# Antibody Fv design review: the mouse TNFRSF10B death domain

The target was the death domain of mouse tumor necrosis factor receptor superfamily member 10B.

Target sequence: KFIFEYCSDIVPFDSWNRLMRQLGLTDNQIQMVKAETLVTREALYQMLLKWRHQTGRSASINHLLDALEAVEERDAMEKIEDYA

Starting Fv, numbered sequentially along each chain: VH: QVQLVQSGAEVKKPGSSVKVSCKASGGISDDLFIGWVRQAPGQGLEWVGSVNLDSGNTNYARKFQGRVTITADKSSNIAYMELTSLRFEDTAVYYCAREELGPPYYYYYLGSWYLDVWGQGTTVTVSS VL: QSALTQPPSASGSPGQSVTISCTGTYNDPGDLDPVSWYQQHAGKVPKLMIFEVSKRPSGVPDRFSGSKSGNTASLTVSGLQAEDEADYYCSSDLQRDGVEVFGGGTKLTVL

Predicted complex (target, then binder):
Amino acid sequence: KFIFEYCSDIVPFDSWNRLMRQLGLTDNQIQMVKAETLVTREALYQMLLKWRHQTGRSASINHLLDALEAVEERDAMEKIEDYA
Amino acid sequence: QVQLVQSGAEVKKPGSSVKVSCKASGGISDDLFIGWVRQAPGQGLEWVGSVNLDSGNTNYARKFQGRVTITADKSSNIAYMELTSLRFEDTAVYYCAREELGPPYYYYYLGSWYLDVWGQGTTVTVSS
Amino acid sequence: QSALTQPPSASGSPGQSVTISCTGTYNDPGDLDPVSWYQQHAGKVPKLMIFEVSKRPSGVPDRFSGSKSGNTASLTVSGLQAEDEADYYCSSDLQRDGVEVFGGGTKLTVL
């Protein structure tokens, strides 16, 4: 399972928008990805891909871990750190 | 068929600054990244950093953090690399290249960036 | 100081196969991040030969192949030809840290 798919399993749904804003997506970008995505679970995966594509190499695993900590999702952060 | 054309050769004194440009033309996509790679005479390739032409987002190698500024002019599709406090060791050919992102390759990898289209290079000579 | 180690030189006779290695010097015992390979003839700009370990861009002959095992990636040039004489660089997108690194380069000589 790709790491971004794993994120969809372990990051609480309530935190997805805050996480993606922390990573630098605009509200418009978040809503557009959601509108283009048929399955709710897929939406976080697609938002993370958008983040990687627009941000470049700085969209690193460490950047994701820092963002998870910043939005107070330490349990998810630790699970992703172990998975990587 | 993106093409990258760089500014001409520069001769600079130690302690000064240089700004090299890279103009992208052809089929330019959204979120086009331009990376910078240098090569000192007789030496290998060294990645300096990159910029997203649309957003201006930058990525820098740690070695150059603090001395390099990479910028973009979205309206003209030009990326710039400015290197300050020049030393003799900064004498090199500076290449720009388009950075592309491949699909995820491995379960824990994020898809890899690679440099598929290269500019012609800009020779920067630092001498007194 | 590169995180990727390449032999400084390699050689082969026309028609032979030559393999150039690229080994991660990171202290992590895990897999090497996927690598790309670049060819550079003397006085010329680099050219992408292999990306994402084993993929060839359009126009690169299939006698250039790439592979990876653990912490080492390999570029194999089969059916060696005189025009293959060049410097070869591996590079890796270090996805933990968000930077690109190049190996030191390998000068391939065709005997």
């Amino acid at each position: 399972k790709f790491i971004f798919e794993y994120c969809s399993d372990i990051v609480p749904f309530d935190s997805w928008n805050r996480l993606m804003r922390q990573l630098g997506l605009t509200d418009n970008q978040i809503q557009m990805v959601k509108a283009e995505t048929l399955v709710t679970r897929e939406a976080l995966y697609q938002m993370l891909l958008k983040w990687r594509h627009q941000t470049g190499r700085s969209a690193s695993i460490n950047h994701l871990l820092d963002a998870l900590e910043a939005v107070e999702e330490r349990d998810a952060m630790e699970k992703i750190e172990d998975y990587a | 068929q993106v093409q990258l054309v760089q500014s001409g050769a520069e001769v600079k004194k130690p302690g000064s600054s240089v700004k090299v440009s890279c103009k992208a033309s052809g089929g330019i996509s959204d979120d086009l990244f331009i990376g910078w790679v240098r090569q000192a005479p007789g030496q290998g390739l060294e990645w300096v950093g990159s910029v997203n032409l649309d957003s201006g987002n930058t990525n820098y190698a740690r070695k150059f953090q603090g001395r390099v500024t990479i910028t973009a002019d979205k309206s003209s599709n030009i990326a710039y690399m400015e290197l300050t406090s020049l030393r003799f060791e900064d004498t090199a050919v500076y290449y720009c290249a388009r950075e592309e992102l491949g699909p995820p390759y491995y379960y824990y990898y994020l898809g890899s960036w690679y440099l598929d289209v290269w500019g012609q290079g800009t020779t920067v000579t630092v001498s007194s | 100081q590169s995180a990727l180690t390449q032999p400084p030189s390699a050689s082969g006779s026309p028609g032979q196969s030559v393999t150039i290695s690229c080994t991660g010097t990171y202290n992590d015992p895990g897999d090497l991040d996927p690598v790309s390979w670049y060819q550079q003839h003397a006085g010329k700009v680099p050219k992408l030969m292999i990306f994402e370990v084993s993929k060839r861009p359009s126009g690169v002959p299939d006698r250039f192949s790439g592979s990876k095992s653990g912490n080492t990636a390999s570029l194999t040039v089969s059916g060696l030809q005189a025009e293959d004489e060049a410097d070869y660089y591996c590079s890796s997108d270090l996805q933990r840290d968000g930077v690109e690194v190049f190996g030191g380069g390998t000068k391939l000589t065709v005997l």

All structures and binding effects described here were computed and would need experiments to confirm them.

## Variant 1: heavy-chain p.Trp113Phe, light-chain p.Pro34Ala/p.Asp93Glu

Predicted affinity rose, and this variant replaced the starting design as the reference. In CDR-H3, Phe113 kept tryptophan's packing against target Gly56 and Arg57 and added Arg52. In CDR-L3, Asp93 had formed salt bridges to both arginines, whereas Glu93 paired only with Arg52. Light-chain position 34 made no steady contact in either form. The smaller ring may have fitted better beside the arginines, but no mutation was tested alone.

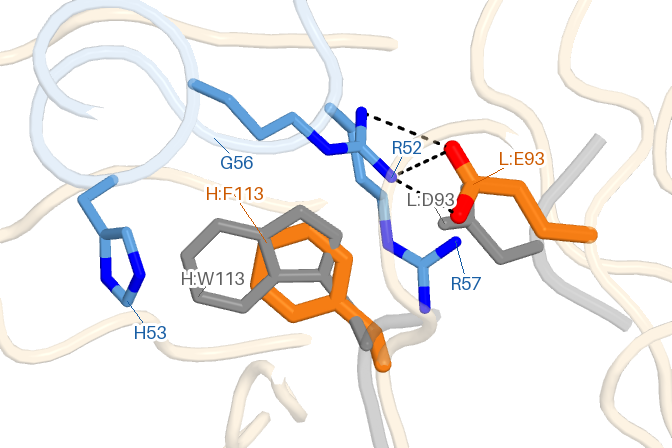
Heavy-chain p.Trp113Phe and light-chain p.Asp93Glu near target Arg52 and Arg57, with old side chains gray, new ones orange and target residues blue. In every panel, a dashed line is a polar contact in that particular model; only those that persist from model to model count as bonds in the text.

## Variant 2: heavy-chain p.Phe33Tyr/p.Glu99Asp/p.Phe113Tyr

Predicted binding was about the same, so the reference stayed. Both tyrosines preserved the phenylalanine packing and added hydrogen bonds to the target backbone, Tyr33 along His53 to Gly56 and Tyr113 at Arg52. The shorter Asp99 retained the salt bridge to target Arg57. The new bonds may only have repaid the cost of removing water from the hydroxyls.

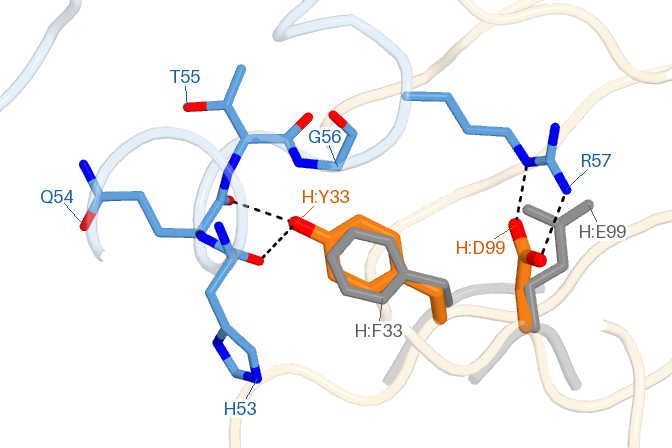
Heavy-chain p.Phe33Tyr/p.Glu99Asp beside target His53 through Arg57.

## Variant 3: heavy-chain p.Ser50Trp/p.Leu101Pro/p.Gly111Ser

This variant was a poorer predicted binder and was dropped. In CDR-H2, Trp50 lay against target Gly56 and Arg57, where serine had hardly reached. In CDR-H3, Pro101 kept leucine's contact with target His53 but lost Arg52, while Ser111 preserved the backbone hydrogen bond to Arg52. The loop also lost packing on target Ile3 and Leu49, suggesting that its shape had shifted.

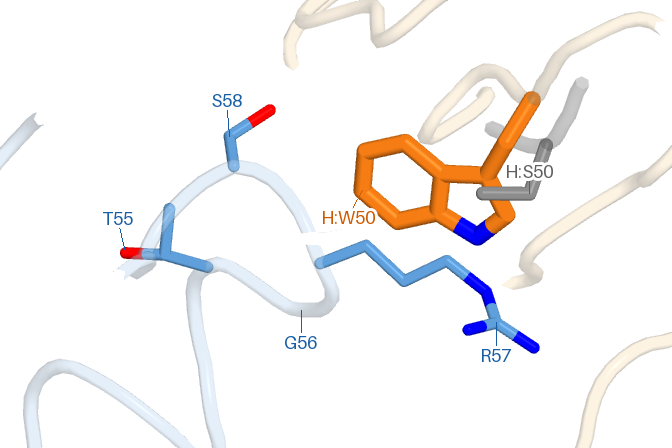
Heavy-chain p.Ser50Trp beside target Gly56 and Arg57.

## Variant 4: heavy-chain p.Pro104Trp, light-chain p.Arg96His

Predicted affinity was essentially unchanged, and neither mutation was kept. Heavy-chain Trp104 covered target Phe2 and Leu49, as proline had, and added packing and a hydrogen bond with Tyr45. Light-chain His96 exchanged a hydrogen bond to target Ala84 for packing on Ile61 and Ala84. Its backbone still bonded to target Ser60 and Asn62, which may explain why the swap was tolerated.

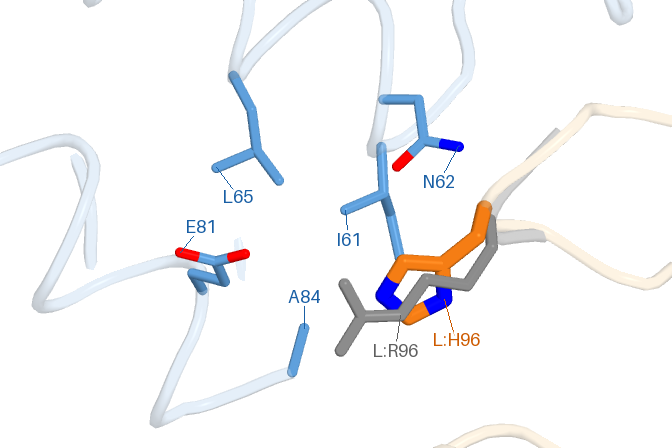
Light-chain p.Arg96His near target Ile61, Asn62 and Ala84.

## Variant 5: heavy-chain p.Thr58Tyr/p.Tyr109Phe

By the model, this variant was about as likely to bind as the reference, which was retained. Tyr58 lost threonine's backbone hydrogen bond to target Ser58. Phe109 rested on target Ile3 and Ile61 just as tyrosine had, so the hydroxyl seemed dispensable against those nonpolar side chains.

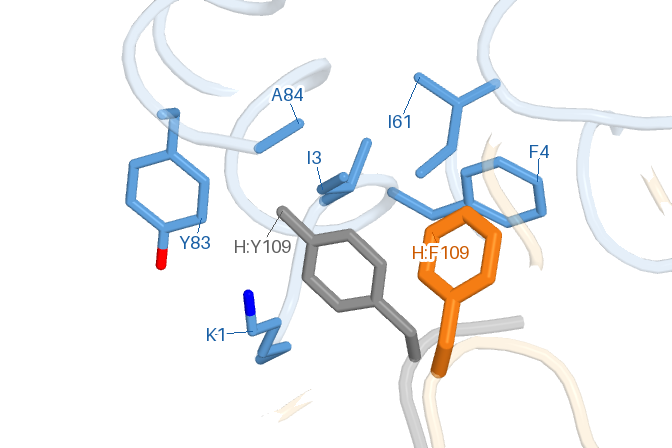
Heavy-chain p.Tyr109Phe near target Ile3 and Ile61.

## Variant 6: heavy-chain p.Asp31Tyr, light-chain p.Arg96Lys/p.Glu100Arg

Predicted affinity fell sharply, and the variant was discarded. No reliable complex emerged, leaving only the old contacts as evidence. Heavy-chain Asp31 had touched target Gln54, light-chain Arg96 had bonded to target Ser60, Asn62 and Ala84, and light-chain Glu100 had formed a salt bridge with target Arg57. Reversing the charge beside Arg57 was the likeliest cause, though it was not isolated.

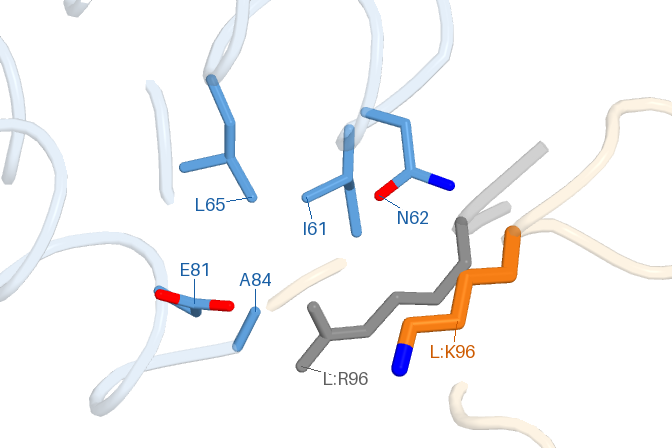
The site of light-chain p.Arg96Lys, near target Asn62, Glu81 and Ala84.

## Variant 7: heavy-chain p.Glu99Arg, light-chain p.Pro29Phe

Predicted binding was far weaker, and the reference stood. The Fv could not be placed with confidence. Heavy-chain Glu99 had paired with target Arg57, so an arginine there plausibly turned attraction into repulsion. In CDR-L1, phenylalanine may also have crowded target Ile61, which Pro29 had touched.

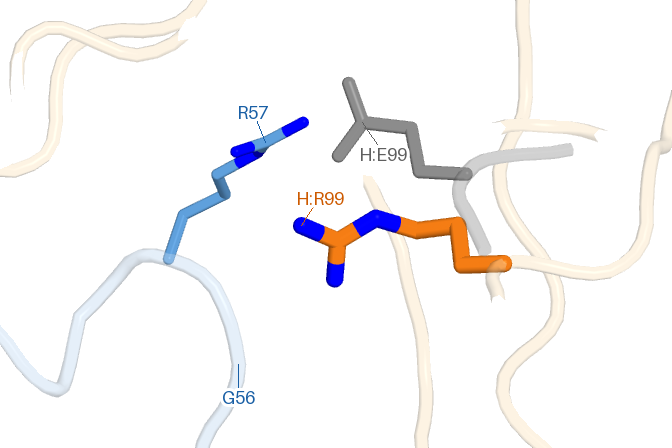
The site of heavy-chain p.Glu99Arg, beside target Gly56 and Arg57.

## Variant 8: heavy-chain p.Asn52Tyr/p.Glu99Asp/p.Leu110Ile

The result was a much poorer predicted binder, with no dependable pose, and it was set aside. Asn52 had hydrogen-bonded to the backbone of target Gln54, and Leu110 had nestled against target Phe4, Arg52 and Ser60. Because Asp99 had been tolerated in variant 2, suspicion fell on the bulk of Tyr52 or on Ile110, which branches closer to the backbone than leucine.

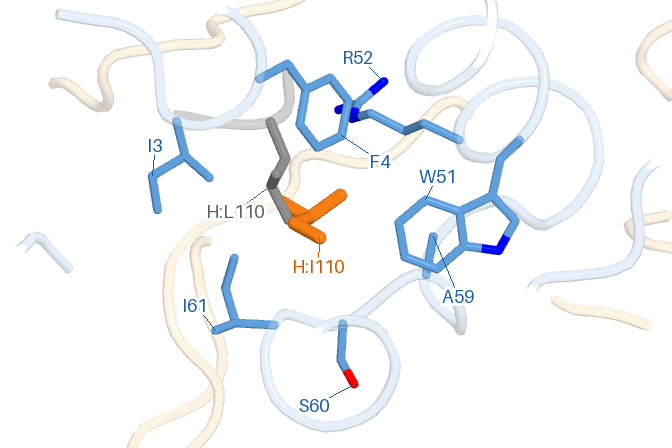
The site of heavy-chain p.Leu110Ile, among target Phe4, Arg52 and Ser60.

## Variant 9: heavy-chain p.Phe113Asp, light-chain p.Glu93Asp/p.Glu100Tyr

Predicted affinity was much lower, and nothing was carried forward. Heavy-chain Asp113 gained a salt bridge to target Arg57 but gave up the ring's packing on Arg52 and Gly56. Light-chain Asp93 switched its salt bridge from target Arg52 to Arg57, and light-chain Tyr100 touched Arg57 without glutamate's charge. Relocating the acids apparently could not make up for the lost aromatic cover and the lost pairing with Arg52.

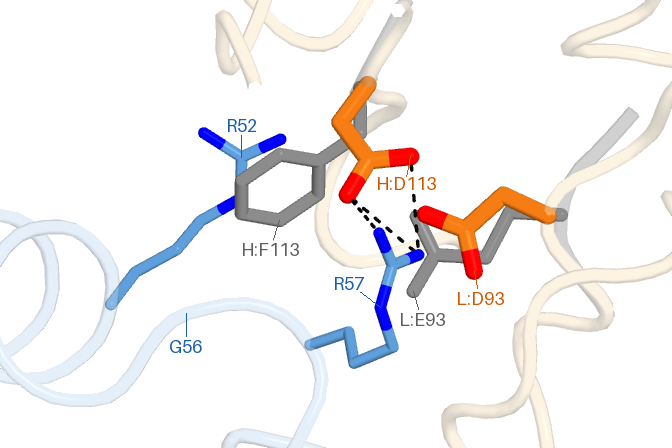
Heavy-chain p.Phe113Asp and light-chain p.Glu93Asp near target Arg52, Gly56 and Arg57.

## Variant 10: heavy-chain p.Asp31Tyr/p.Phe33Asn

Predicted binding was stronger, and both CDR-H1 mutations entered the reference. Tyr31 extended aspartate's contact with target Gln54 to His53. Asn33 only grazed target Gly56, giving up phenylalanine's packing there and on Thr55, while heavy-chain Ser55 gained a hydrogen bond to the Gln54 backbone. A ring may have been more useful at position 31 than at 33. The result also argued against blaming Tyr31 for variant 6.

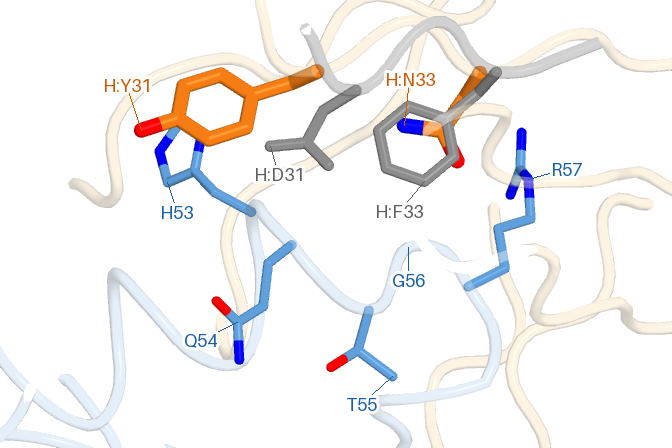
Heavy-chain p.Asp31Tyr/p.Phe33Asn along target His53 through Arg57.

## Variant 11: heavy-chain p.Glu99Trp, light-chain p.Glu93Gln/p.Arg96Val

By the model, this combination was far less likely to bind, and it was dropped. It gave no trustworthy pose. In the reference, heavy-chain Glu99 paired with target Arg57 and light-chain Glu93 with both Arg52 and Arg57, so removing both charges probably left the arginines poorly compensated. Light-chain Val96 may also have disturbed the backbone bonds to target Ser60 and Asn62.

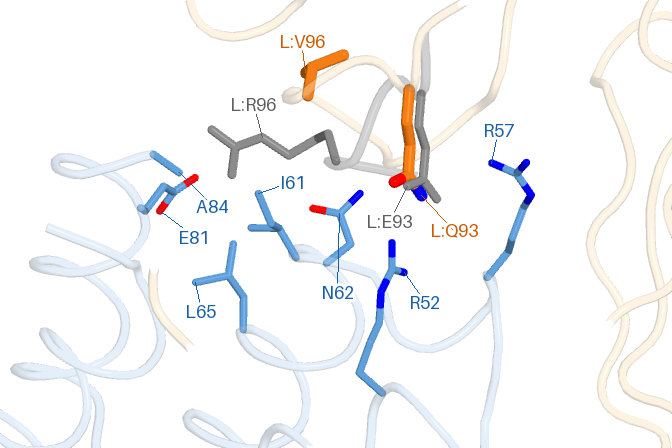
Light-chain p.Glu93Gln/p.Arg96Val overlaid on the reference pose, near target Arg52, Arg57 and Asn62.

## Variant 12: heavy-chain p.Tyr109Lys, light-chain p.Pro29Ser/p.Asp97Tyr

This variant was a better predicted binder and became the reference. Heavy-chain Lys109 packed against target Ile3, which tyrosine by then only brushed. Light-chain Tyr97 lost aspartate's hydrogen bond to target Asn62, and light-chain position 29 had no steady contact before or after. Light-chain Arg96, however, gained a side-chain hydrogen bond to target Asn62 and a salt bridge to Glu81. Removing the neighboring acid may have freed that arginine, although the mutations were not separated.

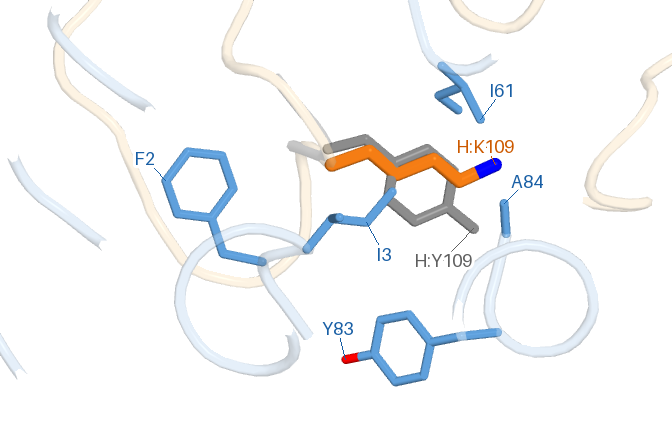
Heavy-chain p.Tyr109Lys near target Phe2, Ile3 and Ile61.

## Variant 13: heavy-chain p.Gly111Ser, light-chain p.Tyr97Leu/p.Gly98Asp

Predicted affinity fell, leaving the reference in place. Light-chain Leu97 lost tyrosine's glancing contacts, and Asp98 leaned on target Arg57 without forming a salt bridge. Heavy-chain Ser111 kept its backbone bond to target Arg52, but adjacent Leu110 lost its own. As in variant 3, which also carried Ser111, heavy-chain Pro104 left target Leu49, hinting that the loop favored glycine.

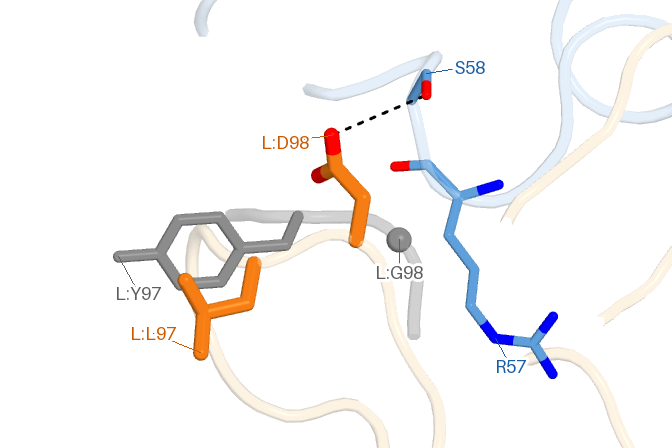
Light-chain p.Tyr97Leu/p.Gly98Asp near target Arg57 and Ser58, with the reference overlaid on the variant's pose.

## Variant 14: heavy-chain p.Ser50Arg/p.Asn52Met/p.Leu101Val

Predicted binding was much weaker, and the variant, which had no credible pose, was rejected. Ser50 had sat at the edge of target Arg57, where arginine would probably add crowding and repulsion. Asn52 had only skimmed target His53 to Thr55, while shortening Leu101 may have cost its packing on target Arg52 and His53.

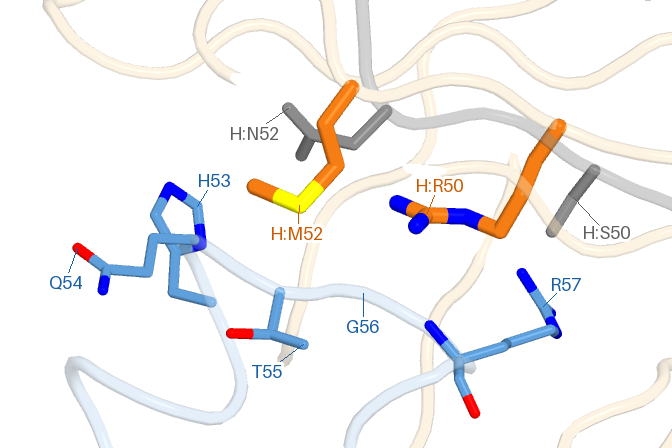
The sites of heavy-chain p.Ser50Arg/p.Asn52Met, beside target His53 through Arg57.

## Variant 15: heavy-chain p.Glu99Arg/p.Tyr107Phe, light-chain p.Arg96Gln

Predicted affinity fell steeply, and the reference was kept. The modelled complex was too uncertain to interpret. As in variant 7, heavy-chain Arg99 replaced an acidic partner of target Arg57 with a like charge, the probable main cause. Light-chain Gln96 also removed the charge that had paired with target Glu81. Heavy-chain Tyr107 had no stable contact to lose.

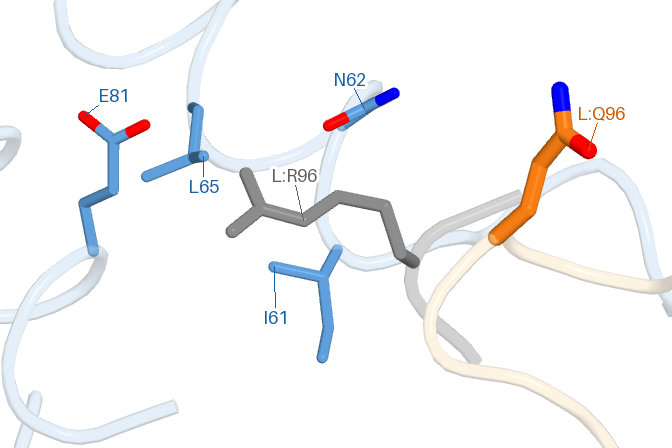
Light-chain p.Arg96Gln overlaid on the reference pose, near target Asn62 and Glu81.

## Variant 16: heavy-chain p.Tyr106Asp/p.Lys109Trp, light-chain p.Gln95Trp

These mutations gave a far poorer predicted binder and were not adopted. Heavy-chain Trp109 reached beyond target Ile3 to Trp51, Ala59, Ser60, Ile61 and Leu64, while neighboring Leu110 moved from target Ser60 and Ile61 toward Leu48, Leu49 and Trp51. Heavy-chain Asp106 lost tyrosine's contact with target Lys1, and light-chain Trp95 kept only the backbone bond to target Ile61. The large rings may have displaced CDR-H3 from a better fit, despite the added contacts.

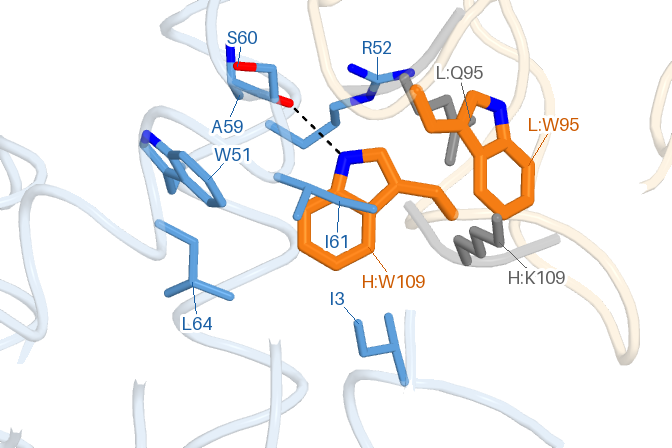
Heavy-chain p.Lys109Trp and light-chain p.Gln95Trp near target Ile3, Trp51 and Ile61.

## Variant 17: heavy-chain p.Leu115Pro, light-chain p.Gln95Gly

Predicted affinity was lower, so both mutations were left out. Light-chain Gly95 held the backbone bond to target Ile61 but lost glutamine's packing there. Heavy-chain position 115 remained marginal to target Arg57, yet heavy-chain Leu110 lost its backbone bond to target Arg52 and its contact with Ser60. Proline and glycine both alter backbone freedom and may have unsettled the loops.

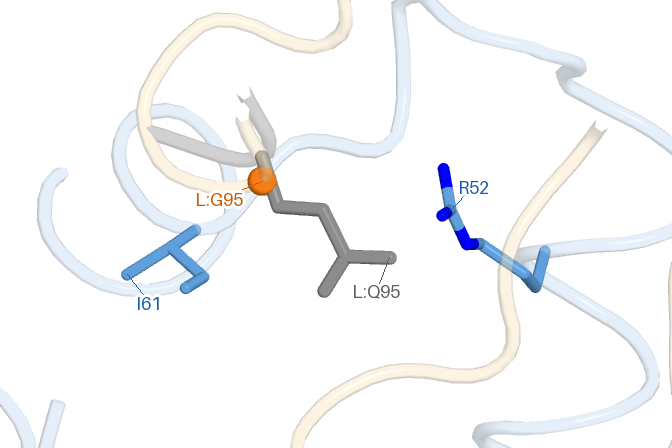
Light-chain p.Gln95Gly near target Arg52 and Ile61.

## The final design and what the target favored

Variant 12 was the best design, with far higher predicted affinity than the start and a confidently modelled interface. It carried heavy-chain p.Asp31Tyr/p.Phe33Asn/p.Tyr109Lys/p.Trp113Phe and light-chain p.Pro29Ser/p.Pro34Ala/p.Asp93Glu/p.Asp97Tyr.

Final sequence: VH: QVQLVQSGAEVKKPGSSVKVSCKASGGISDYLNIGWVRQAPGQGLEWVGSVNLDSGNTNYARKFQGRVTITADKSSNIAYMELTSLRFEDTAVYYCAREELGPPYYYYKLGSFYLDVWGQGTTVTVSS VL: QSALTQPPSASGSPGQSVTISCTGTYNDSGDLDAVSWYQQHAGKVPKLMIFEVSKRPSGVPDRFSGSKSGNTASLTVSGLQAEDEADYYCSSELQRYGVEVFGGGTKLTVL

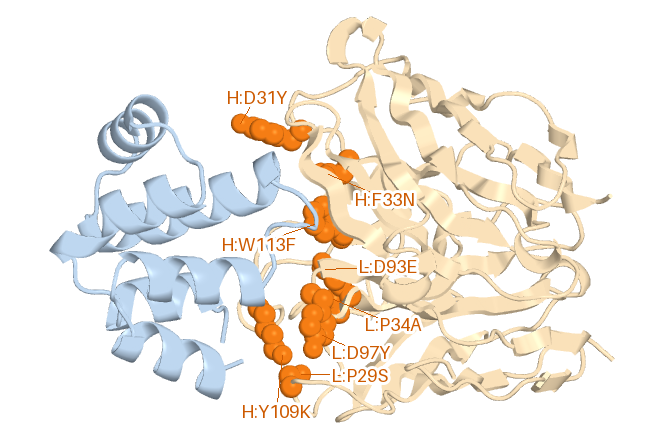
The final complex, with the target pale blue, the binder pale orange and side chains that differ from the start as orange spheres.

The predictions favored a binder built around target Arg52 and Arg57, with acids at heavy-chain 99 and light-chain 93 and 100, and phenylalanine or tyrosine at heavy-chain 113. Heavy-chain Leu101 and Leu110 supplied nonpolar packing on Arg52, and the backbones of Leu110 and Gly111 hydrogen-bonded to it. Around this core, the preferred design set heavy-chain Tyr31 against target His53 and Gln54, and heavy-chain Pro104 against target Phe2, Tyr45 and Leu49. Light-chain Gln95 and Arg96 paired backbone to backbone with target Ile61 and Asn62, with the arginine also reaching Glu81.

The predictions disfavored variants that removed those acids, put positive charge near target Arg57, crowded target Ile61 with tryptophans, or changed heavy-chain Leu101, Leu110 or Gly111. Extra contacts did not reliably raise predicted affinity. Because every variant combined mutations, each single-position preference remained an inference.